# Nanobody mutations against the Alphaproteobacteria Integron target

The target is an Integron protein from Alphaproteobacteria; the sequence may be one domain of it.

Target sequence: MFALATLAVALAGPAAQAQQARPVQVGGDGTMDACSGIGQVTGLRPGGDGFLSVRAGPDASRAEVDRLGAGTQLHLCDADGAWLGVVYADDESADCGVTSPVPGRSAYAGPCRSGWVHSRFVNIVAG

Starting nanobody, numbered sequentially along the chain: QVQLQESGGGLVQAGGSLRLSCAASGYTSSIYWSGWYRQAPGKEREFVAAITSTGDTNYADSVKGRFTISRDNAKNTVYLQMNSLKPEDTAVYYCAALVNASRLQIYWGQGTQVTVSS

Backbone model:
């Protein structure tokens, strides 16, 4: 008497692919600052309570991890399509550790916040 | 690396027009974002206009409706059409590019003078 054990292989269907957080990469060649410039939030709706969503990855469908007001300054560290990977602080005087060289390119692990913002709302701050 | 060369500046009367050009050379296929900035004597450099690699544009409020940024990918050139010029538009105009190659990096041109006489 042979019992047929059906091995139920739980196949993760295409819709079960998790939208994982995409870390912001910083650094590159070890001789230049880990992030190369400063951006500023601009172009939000006039007269409203507008904000710029910060996403966990370079896509509007990714989790919102923060909201930024107009004029917020952002270290510009990474890019993917229309999205910029940024590093920023609650306190404008905070040292995020990205204005000096770091070895190679790696995921941001410093004390500041990081995430992805749509580039249409970011302009480069002239130094 | 990318090199940017501005041209098209000069002297113009108020109400007139100029077209600035910013020609890029080097790793131009990696240009993610291009923009124009300006700096008047004794003032900080300020944003004027920008265009992304996907064609989204953004303008400073002071130039909306008068200035138009555009791009010719075949020539690796970004343009700033400046109409209805005012004396307060007098400045050195700088082209900038955000390049995403081995890393994200900002490059600047040397600037071109625009002078609007009243």
């Amino acid at each position: 008497m042979f019992a047929l054990a059906t091995l139920a292989v739980a196949l993760a269907g295409p819709a079960a692919q998790a939208q994982q957080a995409r870390p912001v990469q910083v650094g590159g060649d070890g001789t230049m600052d880990a992030c190369s410039g400063i951006g500023q939030v601009t172009g939000l709706r006039p007269g409203g309570d507008g904000f710029l969503s910060v996403r966990a990855g370079p896509d509007a469908s990714r989790a919102e991890v923060d909201r930024l007001g107009a004029g917020t300054q952002l270290h510009l560290c990474d890019a993917d399509g229309a999205w910029l990977g940024v590093v920023y602080a609650d306190d404008e005087s905070a040292d995020c550790g990205v204005t000096s060289p770091v070895p190679g390119r790696s995921a941001y692990a410093g004390p500041c916040r990081s995430g992805w913002v749509h580039s249409r709302f970011v302009n480069i701050v002239a130094g | 690396q990318v090199q940017l060369q501005e041209s098209g500046g000069g002297l113009v009367q108020a109400g007139g027009s100029l077209r600035l050009s910013c020609a890029a050379s080097g790793y131009t296929s990696s240009i993610y974002w291009s923009g124009w900035y300006r700096q008047a004597p004794g003032k900080e450099r300020e944003f004027v206009a920008a265009i992304t690699s996907t064609g989204d544009t953004n303008y400073a409020d002071s130039v909306k409706g008068r200035f138009t940024i555009s791009r010719d990918n075949a020539k690796n050139t970004v343009y700033l059409q400046m109409n209805s010029l005012k004396p307060e538009d007098t400045a050195v105009y700088y082209c900038a590019a955000l390049v995403n190659a081995s890393r994200l990096q900002i490059y600047w041109g040397q600037g071109t003078q625009v002078t609007v006489s009243s």

All structures and binding outcomes on this page were computed from predicted interfaces; none has been measured.

## R103M

R103 sits in CDR3 of the binder. In the starting model its side chain hydrogen-bonded to the backbone of target residues M32 and D33, in a loop, and also packed against M32. The mutation put an uncharged methionine there.

The predicted effect of R103M on binding, judged against the running best, was a reduction, so R103 stayed. The model did not place M103 with confidence, so its new contacts can't be described. A likely reason for the loss is that methionine can't replace arginine's hydrogen bonds or its positive charge beside D33.

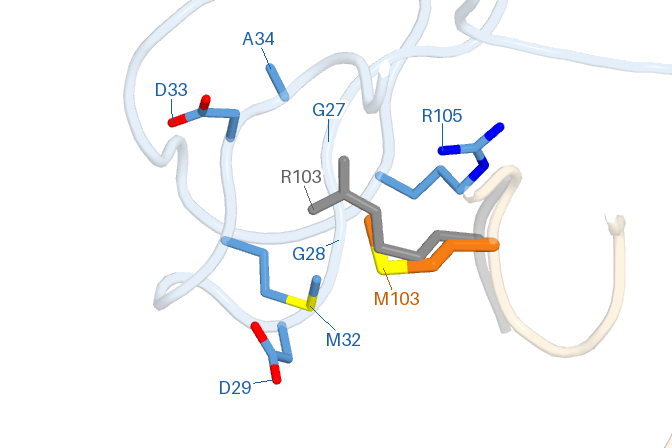
R103M in CDR3, with the old side chain in gray, the new one in orange, and target residues including M32 and D33 in blue. In every panel, a dashed line is a polar contact in that particular model; only those that persist from model to model count as bonds in the text.

## T52R

T52 is in CDR2, where it made only slight contact with S119 of the target. The mutation replaced this short side chain with a long, positively charged one.

My read on T52R: probably a gain in affinity, going by the prediction. It was carried forward into the running best. R52 was modelled with side-chain hydrogen bonds to the backbone of S119, R120 and V122 and to the side chain of N123, and it packed along R120. Y37 lost its packing on I124. The gain plausibly came from arginine's greater reach, which turned a near-idle position into a contact.

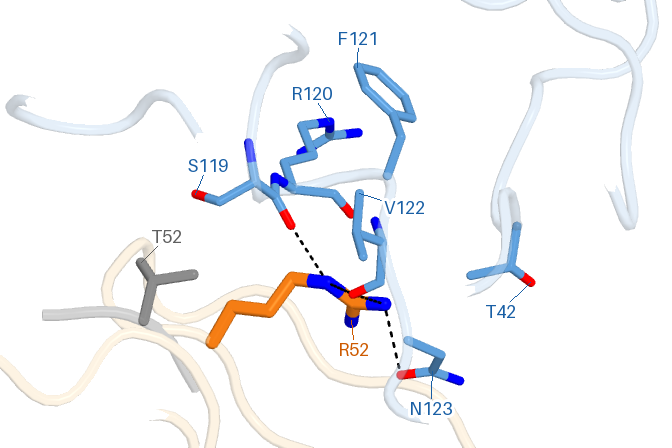
T52R in CDR2, beside target residues S119, R120, V122 and N123.

## Y32Q, N100F and R103M

This mutant changed three residues at once. Y32, in CDR1, packed on A79, G81, A82 and L84 and hydrogen-bonded to the backbone of G81. N100, in CDR3, packed on A79. R103 hydrogen-bonded to the backbone of D33.

The binder carrying all three mutations was predicted to underperform the running best by a wide margin, and it was dropped. None of the three new side chains had a reliable modelled position. The set removed an aromatic ring at 32 and a positive charge at 103, either of which could have hurt, but this mutant can't say which mutation mattered most.

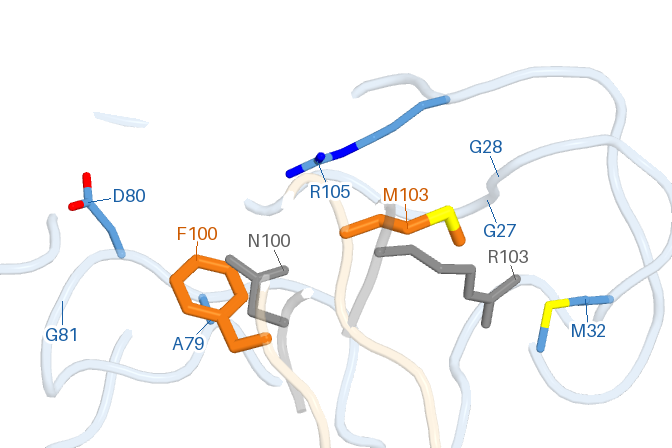
R103M and N100F in CDR3, near target residues M32, A79 and R105.

## D56E, N58L and Q105M

Two of these residues are in CDR2: D56, which packed on R120 and formed a salt bridge with it, and N58, which only grazed N123. Q105, in CDR3, packed on M32 and S36.

The predicted effect of the combination on binding, judged against the running best, was a reduction, and the three residues were left unchanged. E56 kept the salt bridge but not the packing on R120. M105 stayed on M32 but left S36, and L58 gained little. Elsewhere, W33 lost a hydrogen bond to N123, while R103 gained one to S36 but came close to R105, a like charge. Glutamate is longer than aspartate and may fit less snugly against R120, though the three effects can't be separated.

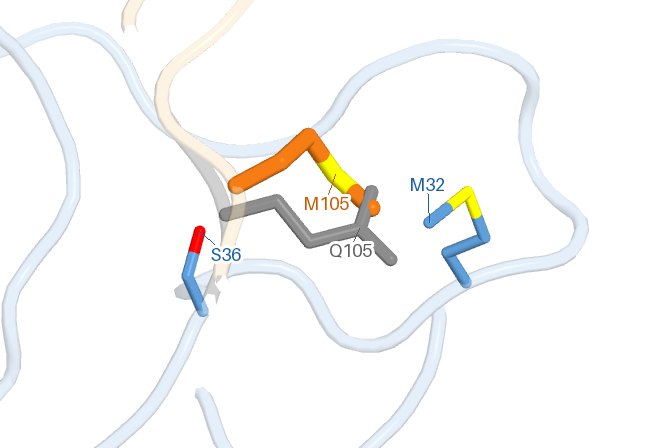
Q105M in CDR3, against target residues M32 and S36.

## Y32Q

Here Y32 was changed alone. In the running best it still covered A79, G81, A82 and L84 and hydrogen-bonded to the backbone of G81.

My read on Y32Q: probably a large loss in affinity, according to the prediction. The tyrosine was kept. Q32 made only light contact with G81, and nearby L98 no longer packed on L76. Glutamine has no aromatic ring, so the likely cost on this background was the broad packing that tyrosine had supplied.

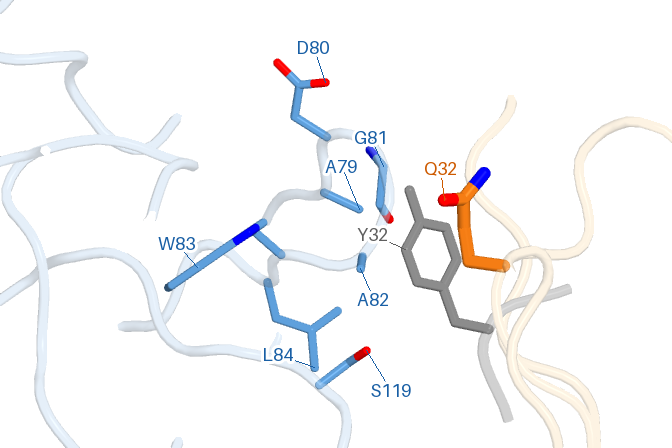
Y32Q in CDR1, next to target residues A79, G81, A82 and L84.

## R103M on the R52 background

This was the earlier CDR3 mutation, now made in the binder carrying R52. R103 still hydrogen-bonded to the backbone of D33.

The mutant was predicted to underperform the running best, and R103 was retained. This time the methionine had a clear modelled position, packing on G27, G28 and M32. It had found neighbors, but the hydrogen bond to D33 was gone, and L98 no longer packed on L84. The inference from the first attempt holds: nonpolar packing here doesn't seem to make up for the lost polar contact.

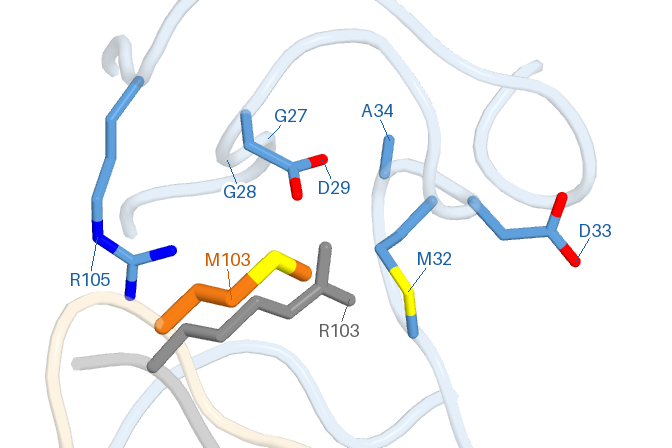
R103M in CDR3 with R52 present, near target residues G27, G28, M32 and D33.

## D56Y, R103N and L104F

D56 held R120 through packing and a salt bridge, and R103 hydrogen-bonded to the backbone of D33. L104, also in CDR3, packed on L76, C77, D78, A79 and L84, a largely nonpolar strand region of the target.

The predicted effect of the three mutations together, judged against the running best, was a large reduction. None was kept. Y56 still packed on R120 but had no charge for a salt bridge. N103 moved to G28 and lost its link to D33. F104 touched the same five residues as the leucine. The two lost polar contacts are the likelier culprits, but F104 can't be cleared, since a larger ring may strain the fit without changing the contact list.

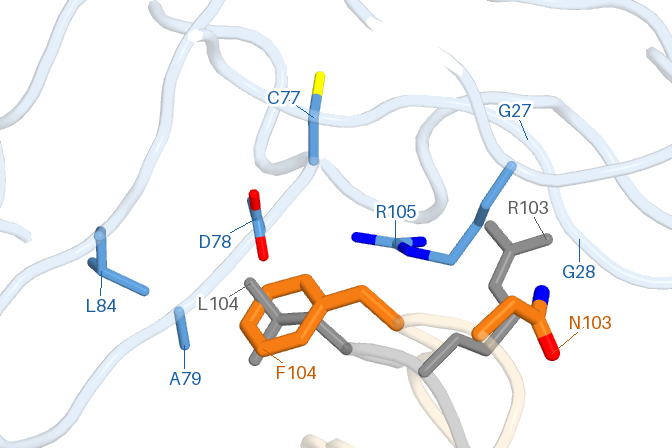
R103N and L104F in CDR3, near target residues G28, C77, D78 and L84.

## L104Y

This single mutation replaced L104, with its packing across L76, C77, D78, A79 and L84, with a larger aromatic residue bearing a hydroxyl group.

My read on L104Y: probably a large loss in affinity, by prediction. L104 remained in the running best. Y104 was not confidently placed, so there are no dependable new contacts to report. Tyrosine's size and polar end probably suit this spot less well than a compact leucine.

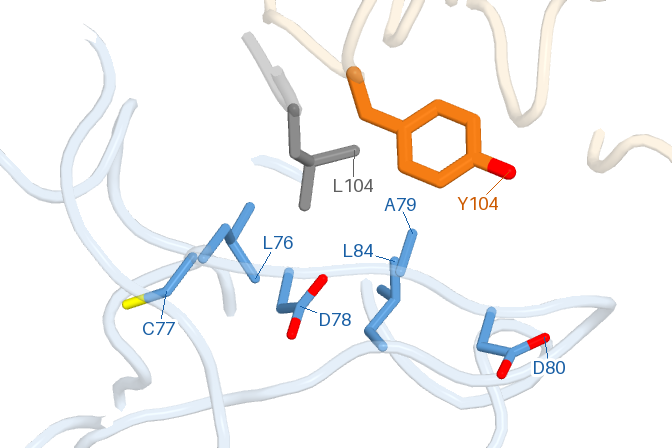
L104Y laid onto the earlier design's pose, against target residues L76, C77, D78, A79 and L84.

## Y32K

Y32, with its aromatic packing around A79, G81, A82 and L84 and its hydrogen bond to the backbone of G81, was replaced by a positively charged lysine.

The binder carrying Y32K was predicted to underperform the running best by a wide margin, and Y32 stayed. K32 had no lasting contact with the target. R52 also lost its hydrogen bond to N123, and L98 lost its packing on L76. A flexible charged side chain probably gains little beside alanines and a leucine.

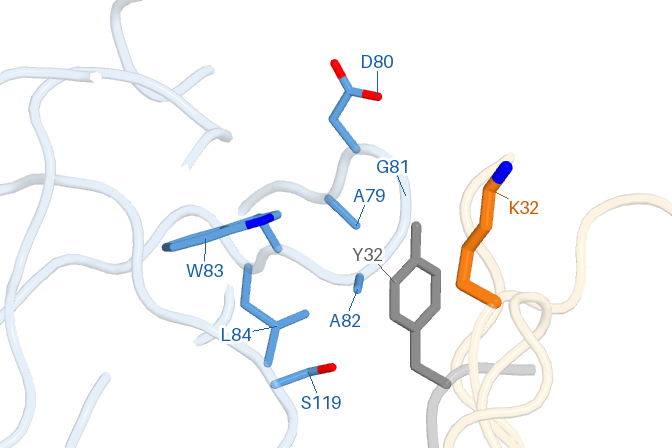
Y32K in CDR1, near target residues A79, G81, A82 and L84.

## L104M

L104 was changed again, this time to methionine, which is also nonpolar but longer and more flexible. The leucine's contacts were the same five residues, L76 through A79 and L84.

The predicted effect of L104M on binding, judged against the running best, was a large reduction. L104 was kept. M104 had no trustworthy modelled position. Since methionine is nonpolar too, the loss suggests that shape matters at 104 as well as greasiness.

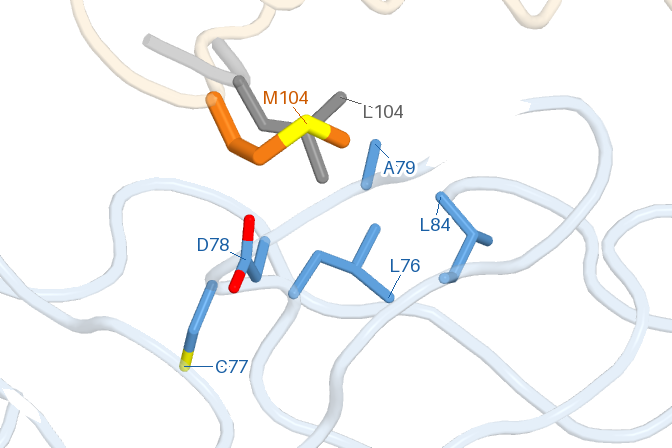
L104M in CDR3, with target residues L76, C77, D78, A79 and L84.

## W33T, R52L and I106W

W33, in CDR1, packed on N123 and I124 and hydrogen-bonded to N123. R52 held S119, R120, V122 and N123. I106, in CDR3, packed on G37 and I124. The mutant shrank the first, removed the charge from the second and enlarged the third.

My read on this combination: probably a large loss in affinity, as predicted, and all three changes were discarded. None of the new side chains was placed reliably. So many contacts were disturbed together that the cause can't be pinned to one position.

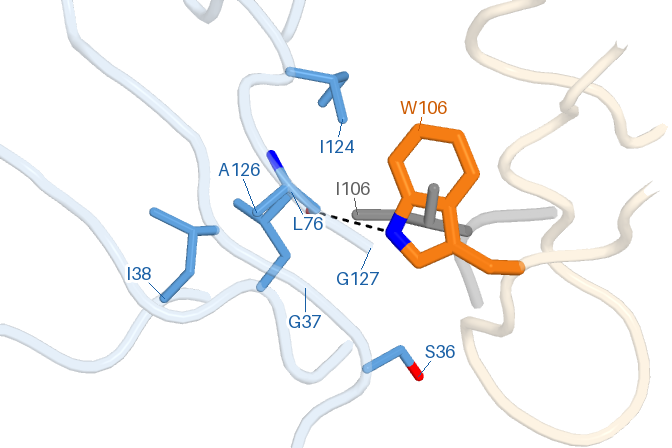
I106W in CDR3, near target residues G37, I124 and A126.

## Y32Q, W33Q and N100F

In the running best, Y32 packed on A79, G81, A82 and L84 and hydrogen-bonded to the backbone of G81. W33 packed on N123 and I124 and hydrogen-bonded to N123. N100 packed on A79. This mutant replaced both CDR1 aromatics with glutamine and put an aromatic residue into CDR3.

The binder carrying these three mutations was predicted to outperform the running best by a wide margin, and all three were carried forward. Q32 packed on A79, Q33 hydrogen-bonded to the backbone of V122 and I124, and F100 packed on A79 and R105. N58 also gained a hydrogen bond to N123. F100 may make up for some of the aromatic packing lost at 32, but the credit belongs to the set: Y32Q alone had looked much worse, and neither W33Q nor N100F was tried alone.

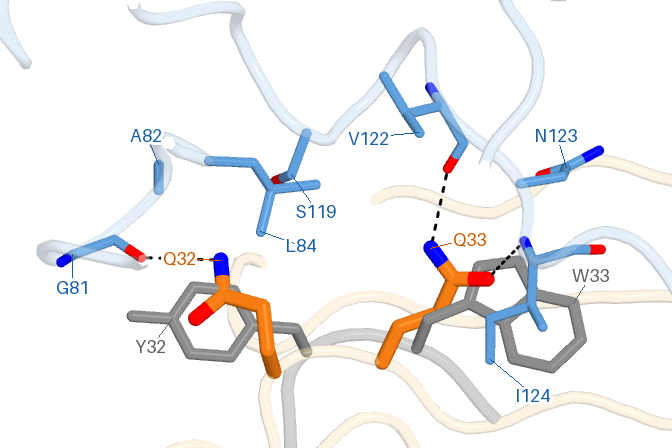
Y32Q and W33Q in CDR1, near target residues G81, A82, V122 and I124.

## R103E

R103, still packed on M32 and hydrogen-bonded to the backbone of D33, was given the opposite charge.

The predicted effect of R103E on binding, judged against the running best, was a large reduction, so the arginine stayed. E103 shifted to G28, packing on it and hydrogen-bonding to its backbone, and came close to D29. Those two negative charges would repel each other, which probably explains much of the loss.

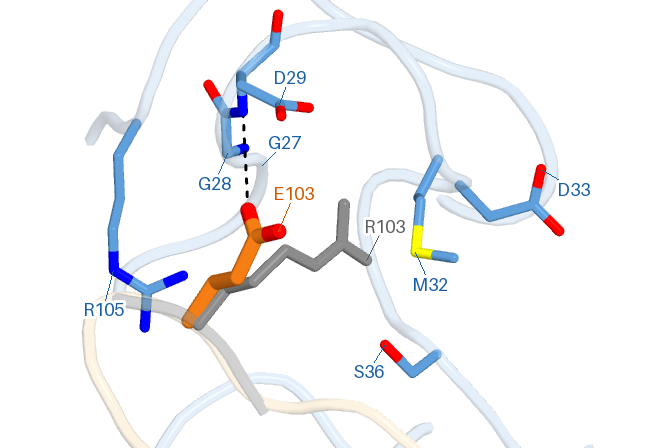
R103E in CDR3, near target residues G28, D29, M32 and D33.

## R52D

R52 packed on S119 and R120 and hydrogen-bonded to N123 and to the backbone of S119, R120 and V122. The mutation swapped this long positive side chain for a short negative one.

My read on R52D: probably no real difference, according to the prediction. The running best kept R52. D52 made only passing contact with A82, H118, S119 and R120, while N58 gained a hydrogen bond to the backbone of R120. The contacts don't fully explain the even result, though the opposite charge near R120 may have offset some of the lost reach.

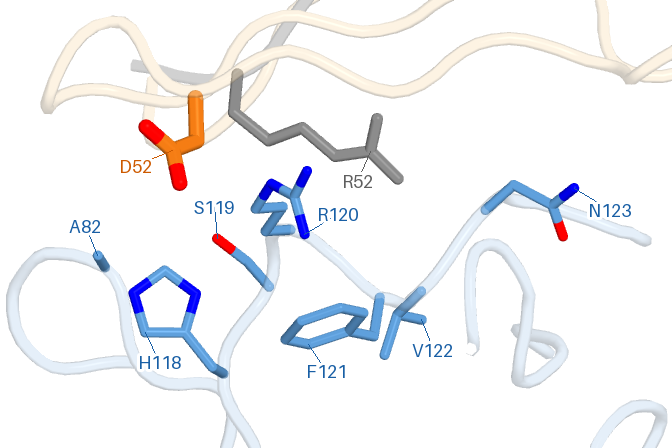
R52D in CDR2, near target residues H118, S119, R120 and N123.

## T54H

T54, in CDR2, packed on A82. The mutation introduced a bulkier, ring-bearing histidine.

The binder carrying T54H was predicted to underperform the running best, and T54 was kept. H54 hardly met A82, and framework residues Y37 and R45 both lost their packing on A126. The larger side chain probably fits poorly against this small alanine.

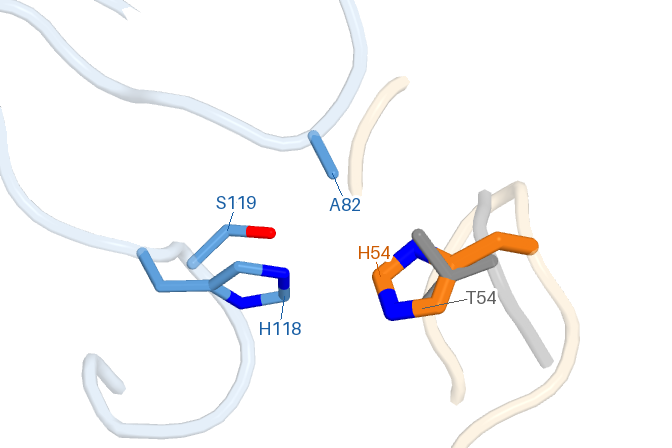
T54H in CDR2, near target residues A82, H118 and S119.

## Q32S, S53H and Q105L

Q32 packed on A79, S53 in CDR2 had no steady contact with the target, and Q105 packed on M32 and S36. The mutations shortened the first, enlarged the second and made the third nonpolar.

The predicted effect of the three together, judged against the running best, was a large reduction, and none was retained. The model gave no secure position for any of them. Serine is probably too short to replace glutamine's packing, but how the loss divides among the three is unknown.

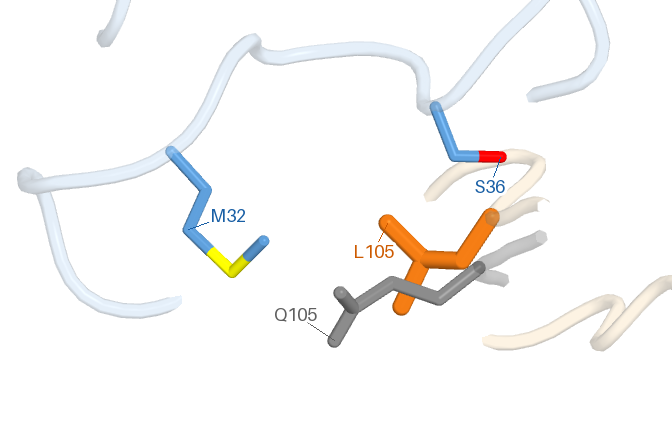
Q105L laid onto the earlier design's pose, against target residues M32 and S36.

## R52V

Here R52, with its packing on S119 and R120 and its several hydrogen bonds, was replaced by a small nonpolar valine.

My read on R52V: probably a gain in affinity, as predicted, and V52 entered the running best. It packed on A82, S119 and R120. Q33 now hydrogen-bonded to both the side chain and the backbone of S119, though it lost its bond to the backbone of I124. Valine probably helped by packing closely without setting a second positive charge beside R120.

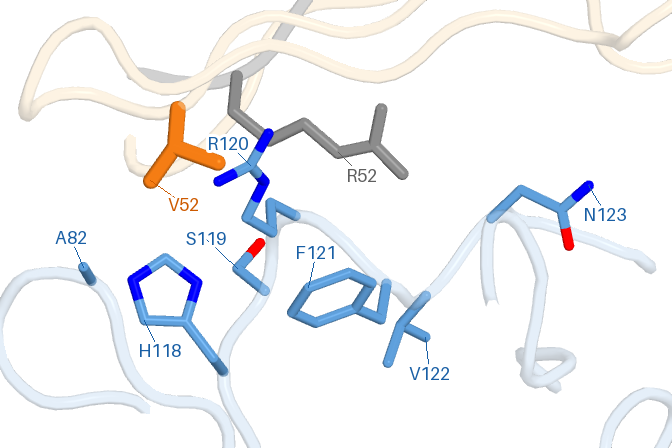
R52V in CDR2, near target residues A82, S119 and R120.

## L98F

L98, in CDR3, packed on L84 and I124. The mutation replaced it with a larger aromatic residue.

The binder carrying L98F was predicted to underperform the running best by a wide margin, and L98 stayed. F98 kept both contacts and added L76, but Q33 lost hydrogen bonds to S119 and to the backbone of V122, and V52 no longer packed on S119. The extra bulk probably disturbed these neighbors.

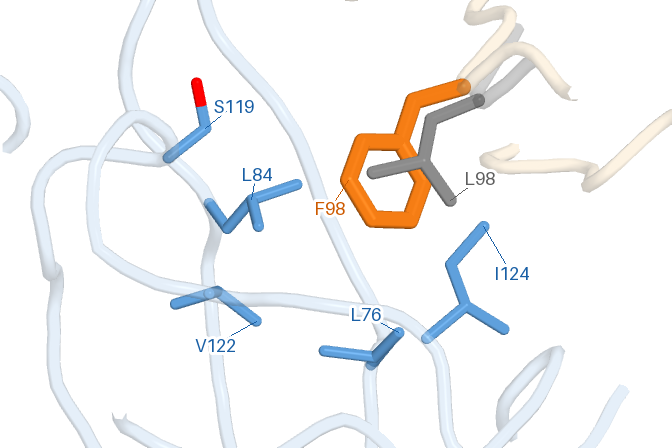
L98F in CDR3, near target residues L76, L84 and I124.

## Final design

The last running best was the overall best. It differs from the start by Y32Q, W33Q, T52V and N100F, and its predicted improvement over the start is large.

Final nanobody: QVQLQESGGGLVQAGGSLRLSCAASGYTSSIQQSGWYRQAPGKEREFVAAIVSTGDTNYADSVKGRFTISRDNAKNTVYLQMNSLKPEDTAVYYCAALVFASRLQIYWGQGTQVTVSS

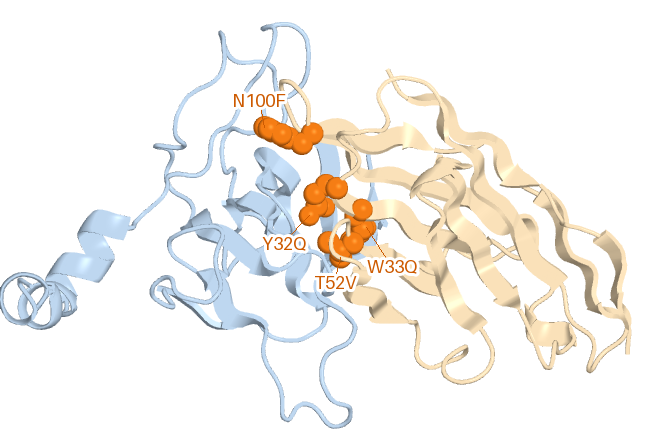
The whole final complex, with the target in pale blue, the binder in pale orange, and the side chains that differ from the start as orange spheres.

## What this target wants from a binder

The predictions favor a CDR3 that combines snug nonpolar packing with one well-placed positive charge. Leucine at 104 is the clearest case: tyrosine and methionine each looked much worse, and phenylalanine did no better within a losing set. Leucine at 98 also beat phenylalanine. At 103 the predictions favor arginine, which can hydrogen-bond to the backbone of D33; methionine lost twice, and glutamate lost heavily.

In CDR2, a small nonpolar residue at 52 suits the patch formed by A82, S119 and R120. Arginine improved on threonine and valine improved on arginine, so the number of hydrogen bonds alone is a poor guide here. Threonine was preferred to histidine at 54. Aspartate at 56 faces R120 and is worth keeping, though its replacements were tested only in combinations.

Positions 32, 33 and 100 are best treated as a unit. Glutamines at 32 and 33 with phenylalanine at 100 were favored together, but glutamine or lysine at 32 looked poor while W33 and N100 were still in place. Glutamine at 105 and isoleucine at 106 also seem worth keeping, with more doubt, since their replacements appeared only in losing sets.

The things to avoid are negative charge near D29, extra bulk at 54 and 98, and any replacement of L104 chosen only because it is nonpolar.